Q: The target is a type III secretion protein from Thalassomonas, possibly a single domain of it, and the binder is a 66-residue minibinder.

Target sequence: MNTMSGIALSAGTAASEREISPQAVQKSLAETGLLAVAHGEIEQAQIIFNYLLNVRPGAFITDLGFALIALANRQYATATTLLQRHSQSEQDKDLAHAFLALVCYLNNEMAQGLVYSRQAQAGNSPEAAQLARELAAEIKSSGENQHGY

Starting binder sequence: QTVSALADVAVADEAAAEAGENAEEMYLYAESIKGQLPEPENYREQLRDLAEGLKTGDFSRARRRR

Modelled complex:
């Protein structure tokens, strides 16, 4: 007759909850990982993106991070494969195309780079379109033989 | 602002995301080294620094002056 109803349950395992939101952690890691690659701190970028791989396997930011690290090692086919995983994702395809244009530029495939740039510009992501416009300008300047001096 | 904008877009799909092991340690690590990685104001300069660094292995972005 003790009807300690089971409704007084469930103490979910509150003890395992984190004090910092997952979004804040992942944003800080993504920012820092991208900046690290841009500064040539590839070992630090690897630490960051290895962590992101564990918590977000297959996420665009994880594959983007490893694609950029691959580019630092001149592994253009690896970077292309990672980014192409997202080329049909409605959420990520525009950024994937913009970074595929970067891969093409670095690999001296200028015509294909412009194709990817146009695809990114035609999409729905303002960030991807801005990146793609700057890449298209860089590709065209490179074809004019500017050489940066 | 430009890398931050890309990071915001990149994490927008973290609906199922969970904090992993050592999340606080990784957060503090990222914040500590981010202060050593100055971000250019100009999106165009940031892209050029990245592309030049990846292409040549020379990341002398601090030398970009007006």
């Amino acid at each position: 007759m003790n009807t300690m109803s089971g409704i007084a349950l469930s103490a979910g395992t509150a003890a395992s909850e984190r004090e910092i939101s997952p979004q804040a952690v992942q944003k800080s890691l993504a920012e820092t990982g991208l900046l690290a690659v841009a500064h040539g701190e590839i070992e630090q970028a690897q630490i960051i993106f290895n962590y992101l791989l564990n918590v977000r396997p297959g996420a665009f930011i994880t594959d983007l991070g490893f694609a950029l690290i691959a580019l630092a090692n001149r592994q253009y086919a690896t970077a292309t494969t990672l980014l192409q995983r997202h080329s049909q994702s409605e959420q990520d395809k525009d950024l994937a195309h913009a970074f595929l244009a970067l891969v093409c530029y670095l690999n001296n495939e200028m015509a294909q780079g412009l194709v990817y740039s146009r695809q990114a510009q035609a999409g729905n992501s303002p960030e991807a379109a801005q990146l793609a416009r700057e890449l298209a300008a860089e590709i065209k300047s490179s074809g004019e033989n500017q050489h940066g001096y | 602002q430009t890398v931050s904008a890309l990071a915001d877009v990149a994490v927008a799909d973290e609906a199922a995301a969970e904090a992993g092991e050592n999340a606080e340690e990784m957060y503090l690590y990222a914040e500590s080294i981010k202060g050593q990685l100055p971000e250019p104001e100009n999106y165009r300069e940031q892209l050029r620094d990245l592309a030049e660094g990846l292409k040549t292995g020379d990341f002398s972005r601090a030398r970009r002056r007006r």

How does the starting design sit on the target?

A: All structures and effects on binding here are computational predictions from a model of the interface, not measurements. The binder lays three helices against the target. On the first, Val3 meets target Leu34 and Leu35, and Ala10 touches target Ile61. On the second, Met26, Tyr27, Tyr29 and Ile33 cover a surface that includes target Val25, Leu29, Thr32 and Ile48. A binder loop wraps around target Leu35 and His39. The third helix then presents Leu47, Leu50 and Leu54 to largely nonpolar patches, while its Arg44 and Arg48 pair with target glutamates. This design is the running best until another improves on it.

Q: What happens on changing binder arginine 44 to asparagine, in the third helix?

A: The substitution is expected to hurt, so it is dropped. Arg44 lies against target Glu134 and forms a salt bridge with it. Asparagine still touches that glutamate and hydrogen bonds to it and to target Gln130, but these neutral bonds apparently do not make up for the charge pair.

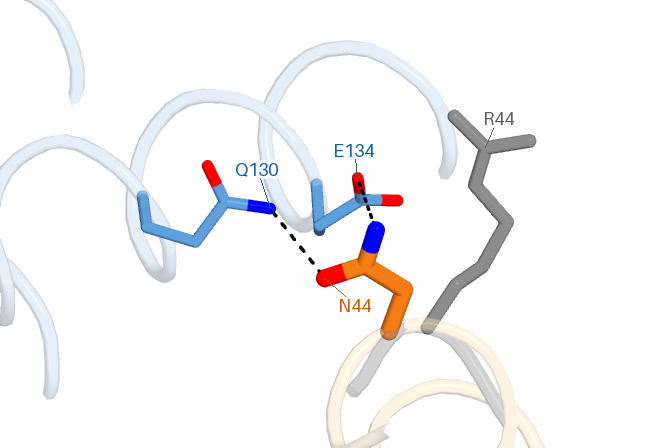
Binder arginine 44 (gray) to asparagine (orange), with target Gln130 and Glu134 in blue. Here and below, any dashes link polar atoms that lie close in one sampled model; the text follows the consensus of the predictions, so the two can differ.

Q: And leucine 37 to valine, in the loop after the second helix?

A: This design is less likely to bind, by the model, and leucine stays. Leu37 nestles against target Leu35, Ala36 and His39. The shorter valine may not reach across that patch, though the model cannot place this design reliably enough to tell.

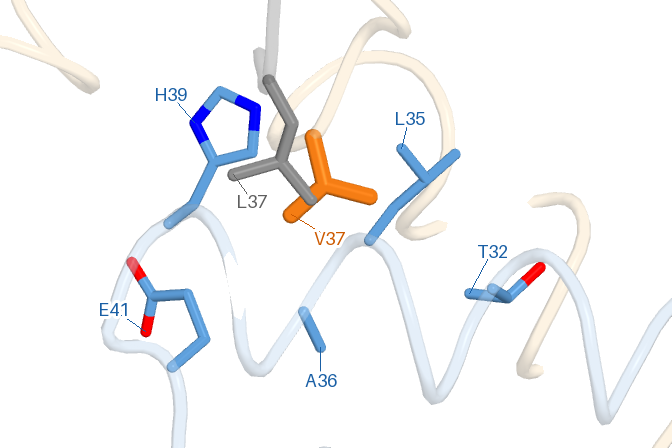
Binder leucine 37 to valine, with target Thr32, Leu35, Ala36, His39 and Glu41.

Q: What about lysine 34 to arginine, in the second helix?

A: The modelled interaction gets stronger, and this design becomes the running best. Lysine offers a salt bridge to target Glu31. Arginine keeps it, lies along target Glu31, Thr32 and Leu35, and hydrogen bonds to Thr32. In this design, its longer reach and broad guanidinium group plausibly account for the gain.

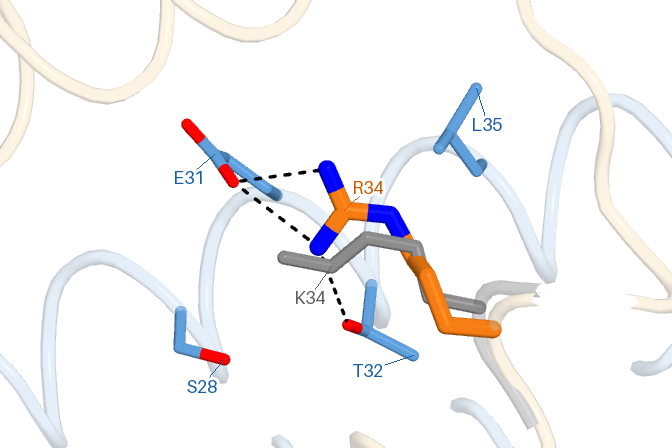
Binder lysine 34 to arginine, with target Ser28, Glu31, Thr32 and Leu35.

Q: With Arg34 carried forward, what does lysine 55 to serine do in the third helix?

A: It is expected to reduce affinity sharply and is not kept. Lys55 rests against target Leu106, and its backbone hydrogen bonds to target Arg74. Serine could make that backbone bond too, so losing lysine's long carbon chain is the likelier problem, but the new pose is uncertain.

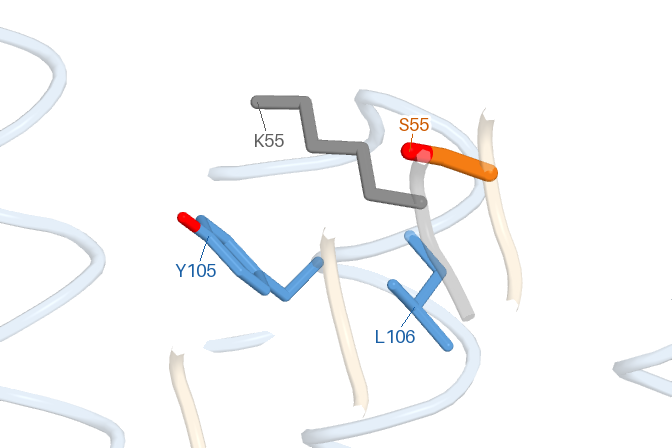
Binder lysine 55 to serine, with target Tyr105 and Leu106.

Q: How does alanine 5 to serine fare, in the first helix?

A: Predicted binding is about the same, so the running best stands. Ala5 only grazes target Glu127, and serine finds no lasting partner. Elsewhere, binder Val3 loses its contacts while binder Ala30, Leu50 and Lys55 gain some, shifts that may cancel out.

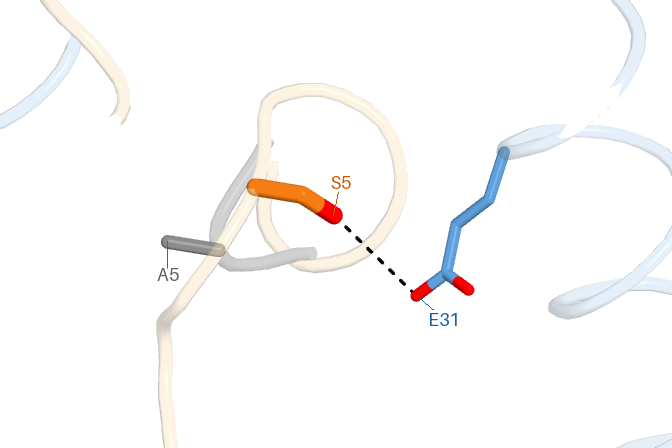
Binder alanine 5 to serine, with target Glu31.

Q: What of glutamine 46 to arginine, in the third helix?

A: The modelled interaction gets much weaker, and glutamine stays. Gln46 makes only glancing contact with target Leu35, and the arginine design has no dependable pose. The added bulk or charge may be hard to accommodate, but the contacts do not explain so large a loss.

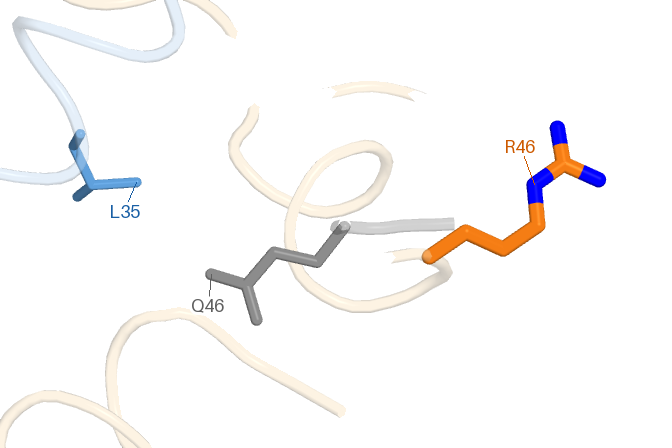
Binder glutamine 46 to arginine, with target Leu35.

Q: A turn further along, what about leucine 50 to valine?

A: That is expected to hurt badly, so it is set aside. Leu50 fits against target Val37 and Ala38. The valine design cannot be positioned with confidence, but both side chains are nonpolar, which suggests that leucine's particular length and shape matter here.

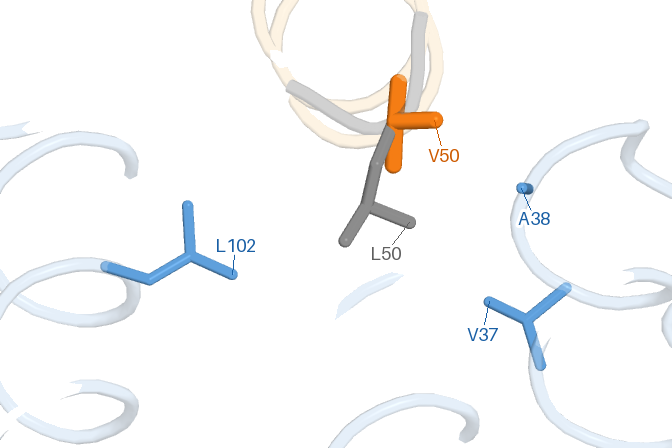
Binder leucine 50 to valine, with target Val37, Ala38 and Leu102.

Q: And glutamate 39 to valine, in the loop before the third helix?

A: By the model, this design is far less likely to bind, and glutamate remains. Glu39 leans on target Leu35, a neighbor that might seem to suit valine, yet no trustworthy pose emerges. Perhaps a side chain that branches so near the backbone disturbs the loop.

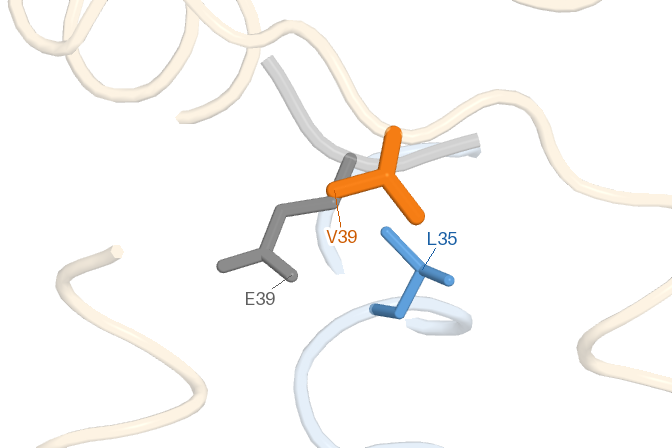
Binder glutamate 39 to valine, with target Leu35.

Q: What comes of alanine 23 to glutamate, early in the second helix?

A: Expected affinity is essentially unchanged, and the substitution is not adopted. Alanine just brushes target Val25 and Tyr51. Glutamate contacts both more fully and hydrogen bonds to target Gln26 and Tyr51. Contacts lost at binder Tyr27, Leu50 and Ala62 may offset those gains.

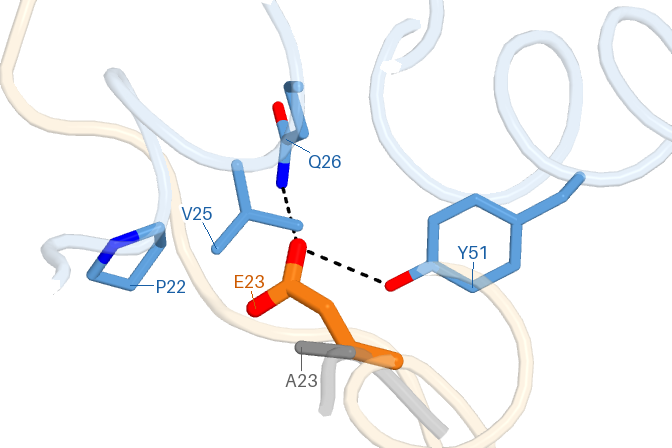
Binder alanine 23 to glutamate, with target Pro22, Val25, Gln26 and Tyr51.

Q: Back in the third helix, how about leucine 50 to phenylalanine?

A: It is expected to reduce affinity greatly, so leucine stays. The ring keeps leucine's contacts with target Val37 and Ala38 and also reaches target Leu68. However, binder Phe59, Ala62 and Arg66 lose their contacts with target Ala38, His39 and Glu41, respectively. The larger side chain may displace the binder's tail. Together with the valine result, this points to a site sized for leucine.

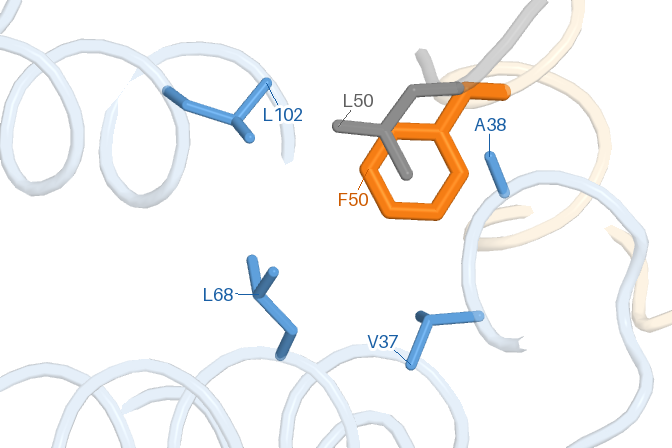
Binder leucine 50 to phenylalanine, with target Val37, Ala38, Leu68 and Leu102.

Q: What does proline 38 to glutamate do, in the loop after the second helix?

A: The modelled interaction becomes far weaker, and proline is retained. Both residues hydrogen bond to target His39 through the backbone, but only proline also presses against it. Losing that contact, along with the stiffness proline gives a loop, probably contributes.

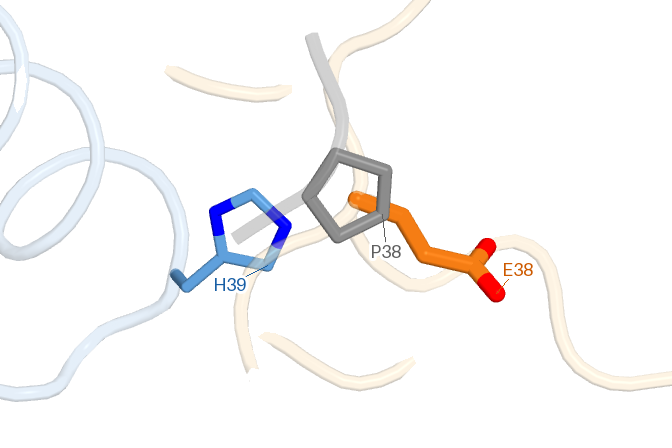
Binder proline 38 to glutamate, with target His39.

Q: And alanine 10 to leucine, in the first helix?

A: This is expected to enhance affinity greatly, making it the new running best. Alanine reaches only target Ile61, whereas leucine engages target Phe60, Ile61 and Leu64. It appears to fill a hydrophobic patch that a methyl group leaves mostly uncovered, outweighing a lost contact between binder Leu47 and target Leu131.

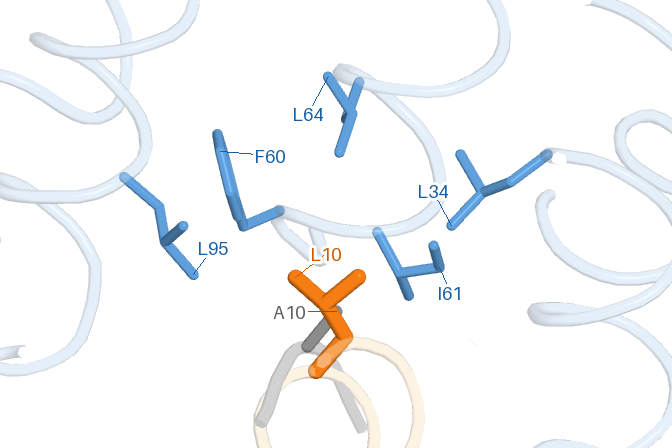
Binder alanine 10 to leucine, with target Leu34, Phe60, Ile61, Leu64 and Leu95.

Q: With Leu10 and Arg34 in the binder, what about leucine 28 to aspartate, in the second helix?

A: The design is about as likely to bind, by the model, and the running best is unchanged. Leu28 has no consistent partner, while aspartate forms a salt bridge with target Arg18. Such a pair may be worth little if water competes for both charges.

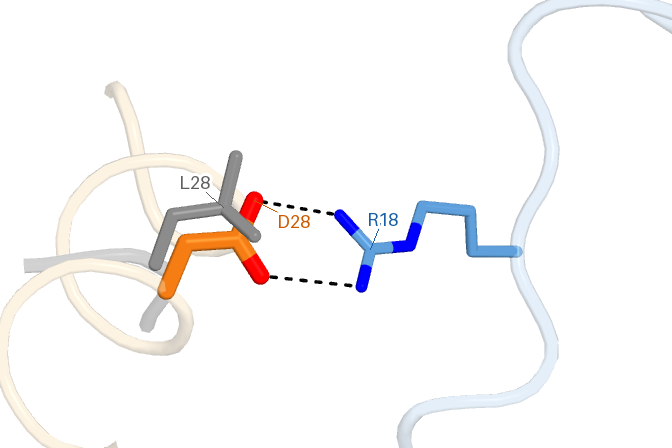
Binder leucine 28 to aspartate, with target Arg18.

Q: How does alanine 19 to glutamate fare, in the loop after the first helix?

A: It is expected to hurt a great deal and is discarded. Alanine skims target Pro22, and glutamate makes fuller contact. Meanwhile binder Tyr29 loses target Ile48, and binder Arg66 loses its salt bridge to target Glu41. Another negative charge may unsettle this already acidic loop.

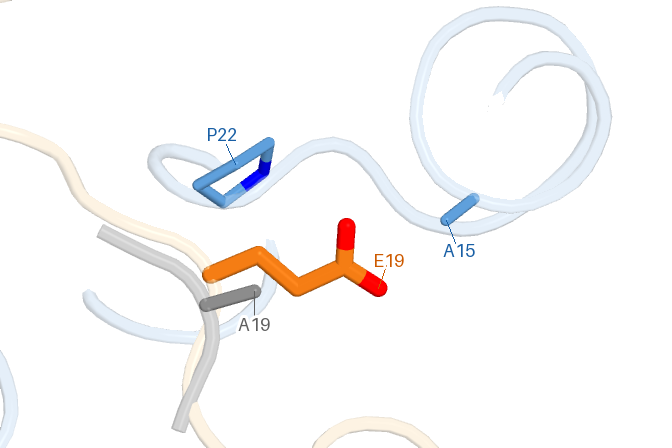
Binder alanine 19 to glutamate, with target Ala15 and Pro22.

Q: What about isoleucine 33 to leucine, in the second helix?

A: The modelled interaction weakens markedly, so isoleucine stays. Both isomers touch target Thr32 and Gln44, so the local contacts offer no explanation. Although some contacts appear elsewhere, binder Val3 loses target Leu34 and Leu35, and binder Arg66 loses its salt bridge. The different branching may shift how the binder seats.

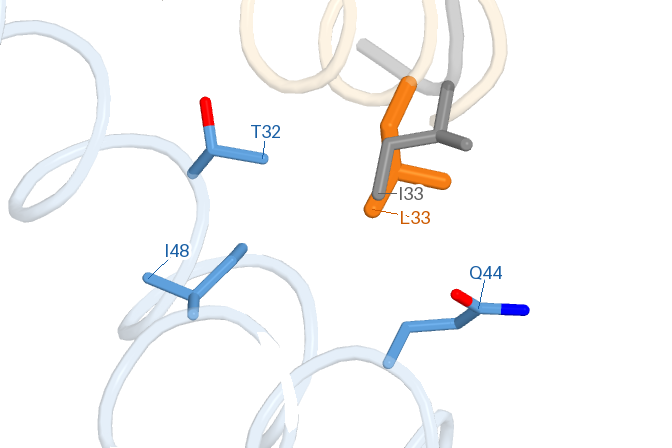
Binder isoleucine 33 to leucine, with target Thr32, Gln44 and Ile48.

Q: And glutamate 14 to aspartate, just past the first helix?

A: By the model, this design is much less likely to bind, and it is dropped. Glu14 lies against target Gln23, which the shorter aspartate scarcely reaches. Since the charge is the same, length or loop geometry may matter, though this small contact change hardly explains the size of the effect.

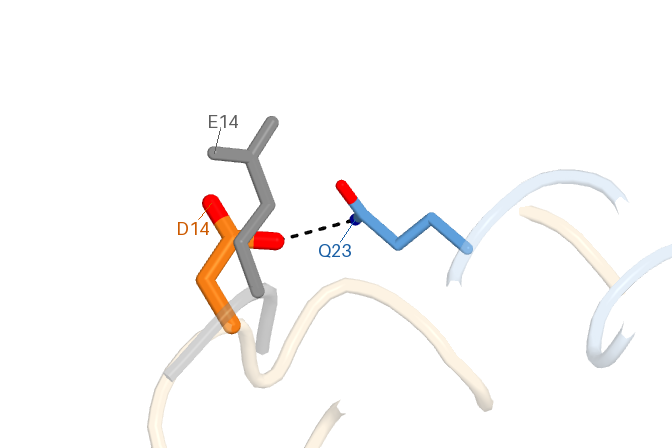
Binder glutamate 14 to aspartate, with target Gln23.

Q: What happens on reverting arginine 34 to lysine?

A: The modelled interaction holds about steady, so Arg34 remains. In the running best, arginine now only brushes target Glu31, Thr32 and Leu35. Lysine contacts target Glu31 and Thr32 and forms a salt bridge with the glutamate. Arginine's earlier advantage seems to depend on context, fading once binder Leu10 is present.

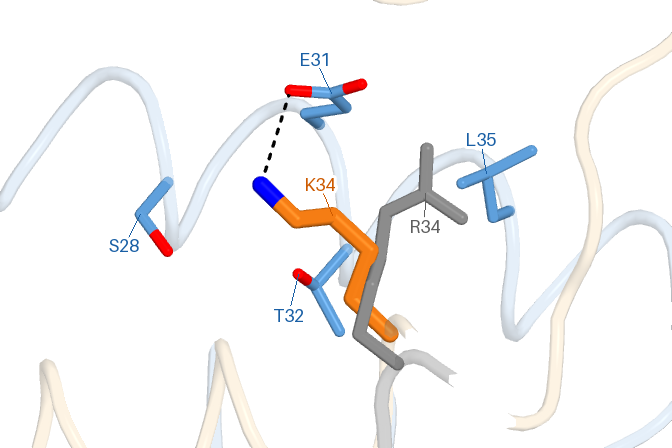
Binder arginine 34 to lysine, with target Ser28, Glu31, Thr32 and Leu35.

Q: What does valine 11 to glutamate do, in the first helix?

A: It is expected to reduce affinity and is not kept. Val11 sits against target Gln26, Lys27 and Arg56, with backbone hydrogen bonds to target Gln23 and Arg56. Despite those positive neighbors, glutamate holds no stable contact, and binder Val3 loses its contacts too. That suggests a less well seated helix, even though binder Asp13 gains a salt bridge to target Arg56.

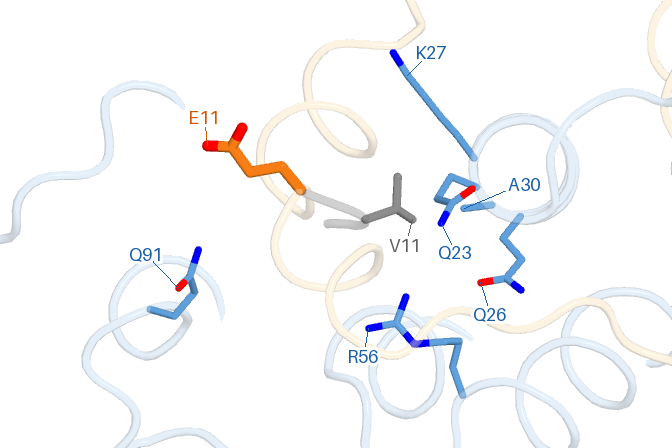
Binder valine 11 to glutamate, with target Gln23, Gln26, Lys27, Ala30, Arg56 and Gln91.

Q: And valine 9 to isoleucine, in the same helix?

A: The modelled interaction gets weaker, and valine stays. Either residue touches target Glu127, but with isoleucine, binder Leu10 loses target Leu64. The extra bulk may nudge that neighbor away from part of its hydrophobic patch.

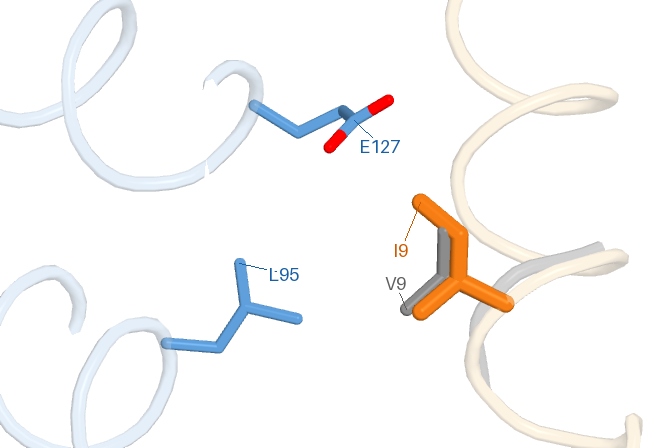
Binder valine 9 to isoleucine, with target Leu95 and Glu127.

Q: Which design comes out ahead overall?

A: The one combining lysine 34 to arginine with alanine 10 to leucine. By the model, it is far more likely to bind than the starting design, and its interface is predicted with confidence.

Final binder sequence: QTVSALADVLVADEAAAEAGENAEEMYLYAESIRGQLPEPENYREQLRDLAEGLKTGDFSRARRRR

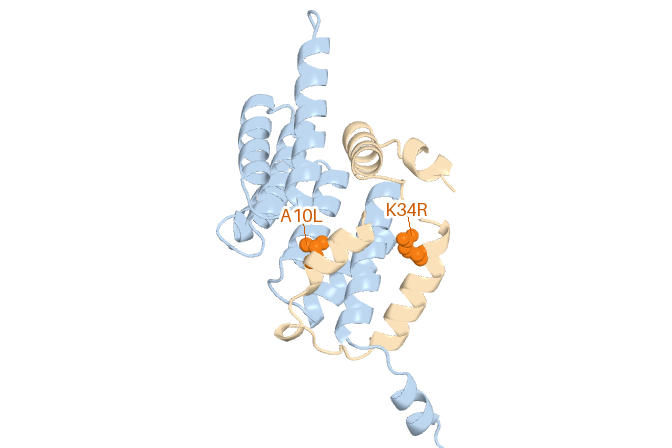
The whole final complex, with the target pale blue, the binder pale orange and the substituted binder side chains, Leu10 and Arg34, as orange spheres.

Q: So what does this target want from a binder?

A: The predictions favor closely fitted nonpolar side chains. The clearest gain is leucine at binder position 10, against target Phe60, Ile61 and Leu64, with Val9 and Val11 retained on either side. They also favor binder Ile33 against target Thr32, Leu37 and Pro38 around target His39, and Leu50 against target Val37 and Ala38. Binder Met26, Tyr27, Tyr29, Leu47 and Leu54 supply further contact, though no substitution tests them.

Among the binder's polar residues, the predictions favor Arg44 beside target Glu134, the long chain of Lys55 beside target Leu106, and keeping Glu14, Glu39 and Gln46. Position 34 takes arginine or lysine once Leu10 is present, and positions 5, 23 and 28 tolerate the polar replacements tried.

They argue against shortening side chains that already reach the target, enlarging binder Val9 or Leu50, and putting glutamate at binder positions 11, 19 or 38. Even a swap between isomers can be costly in the model, and a new local contact is no assurance of better predicted binding when other parts of the binder lose theirs.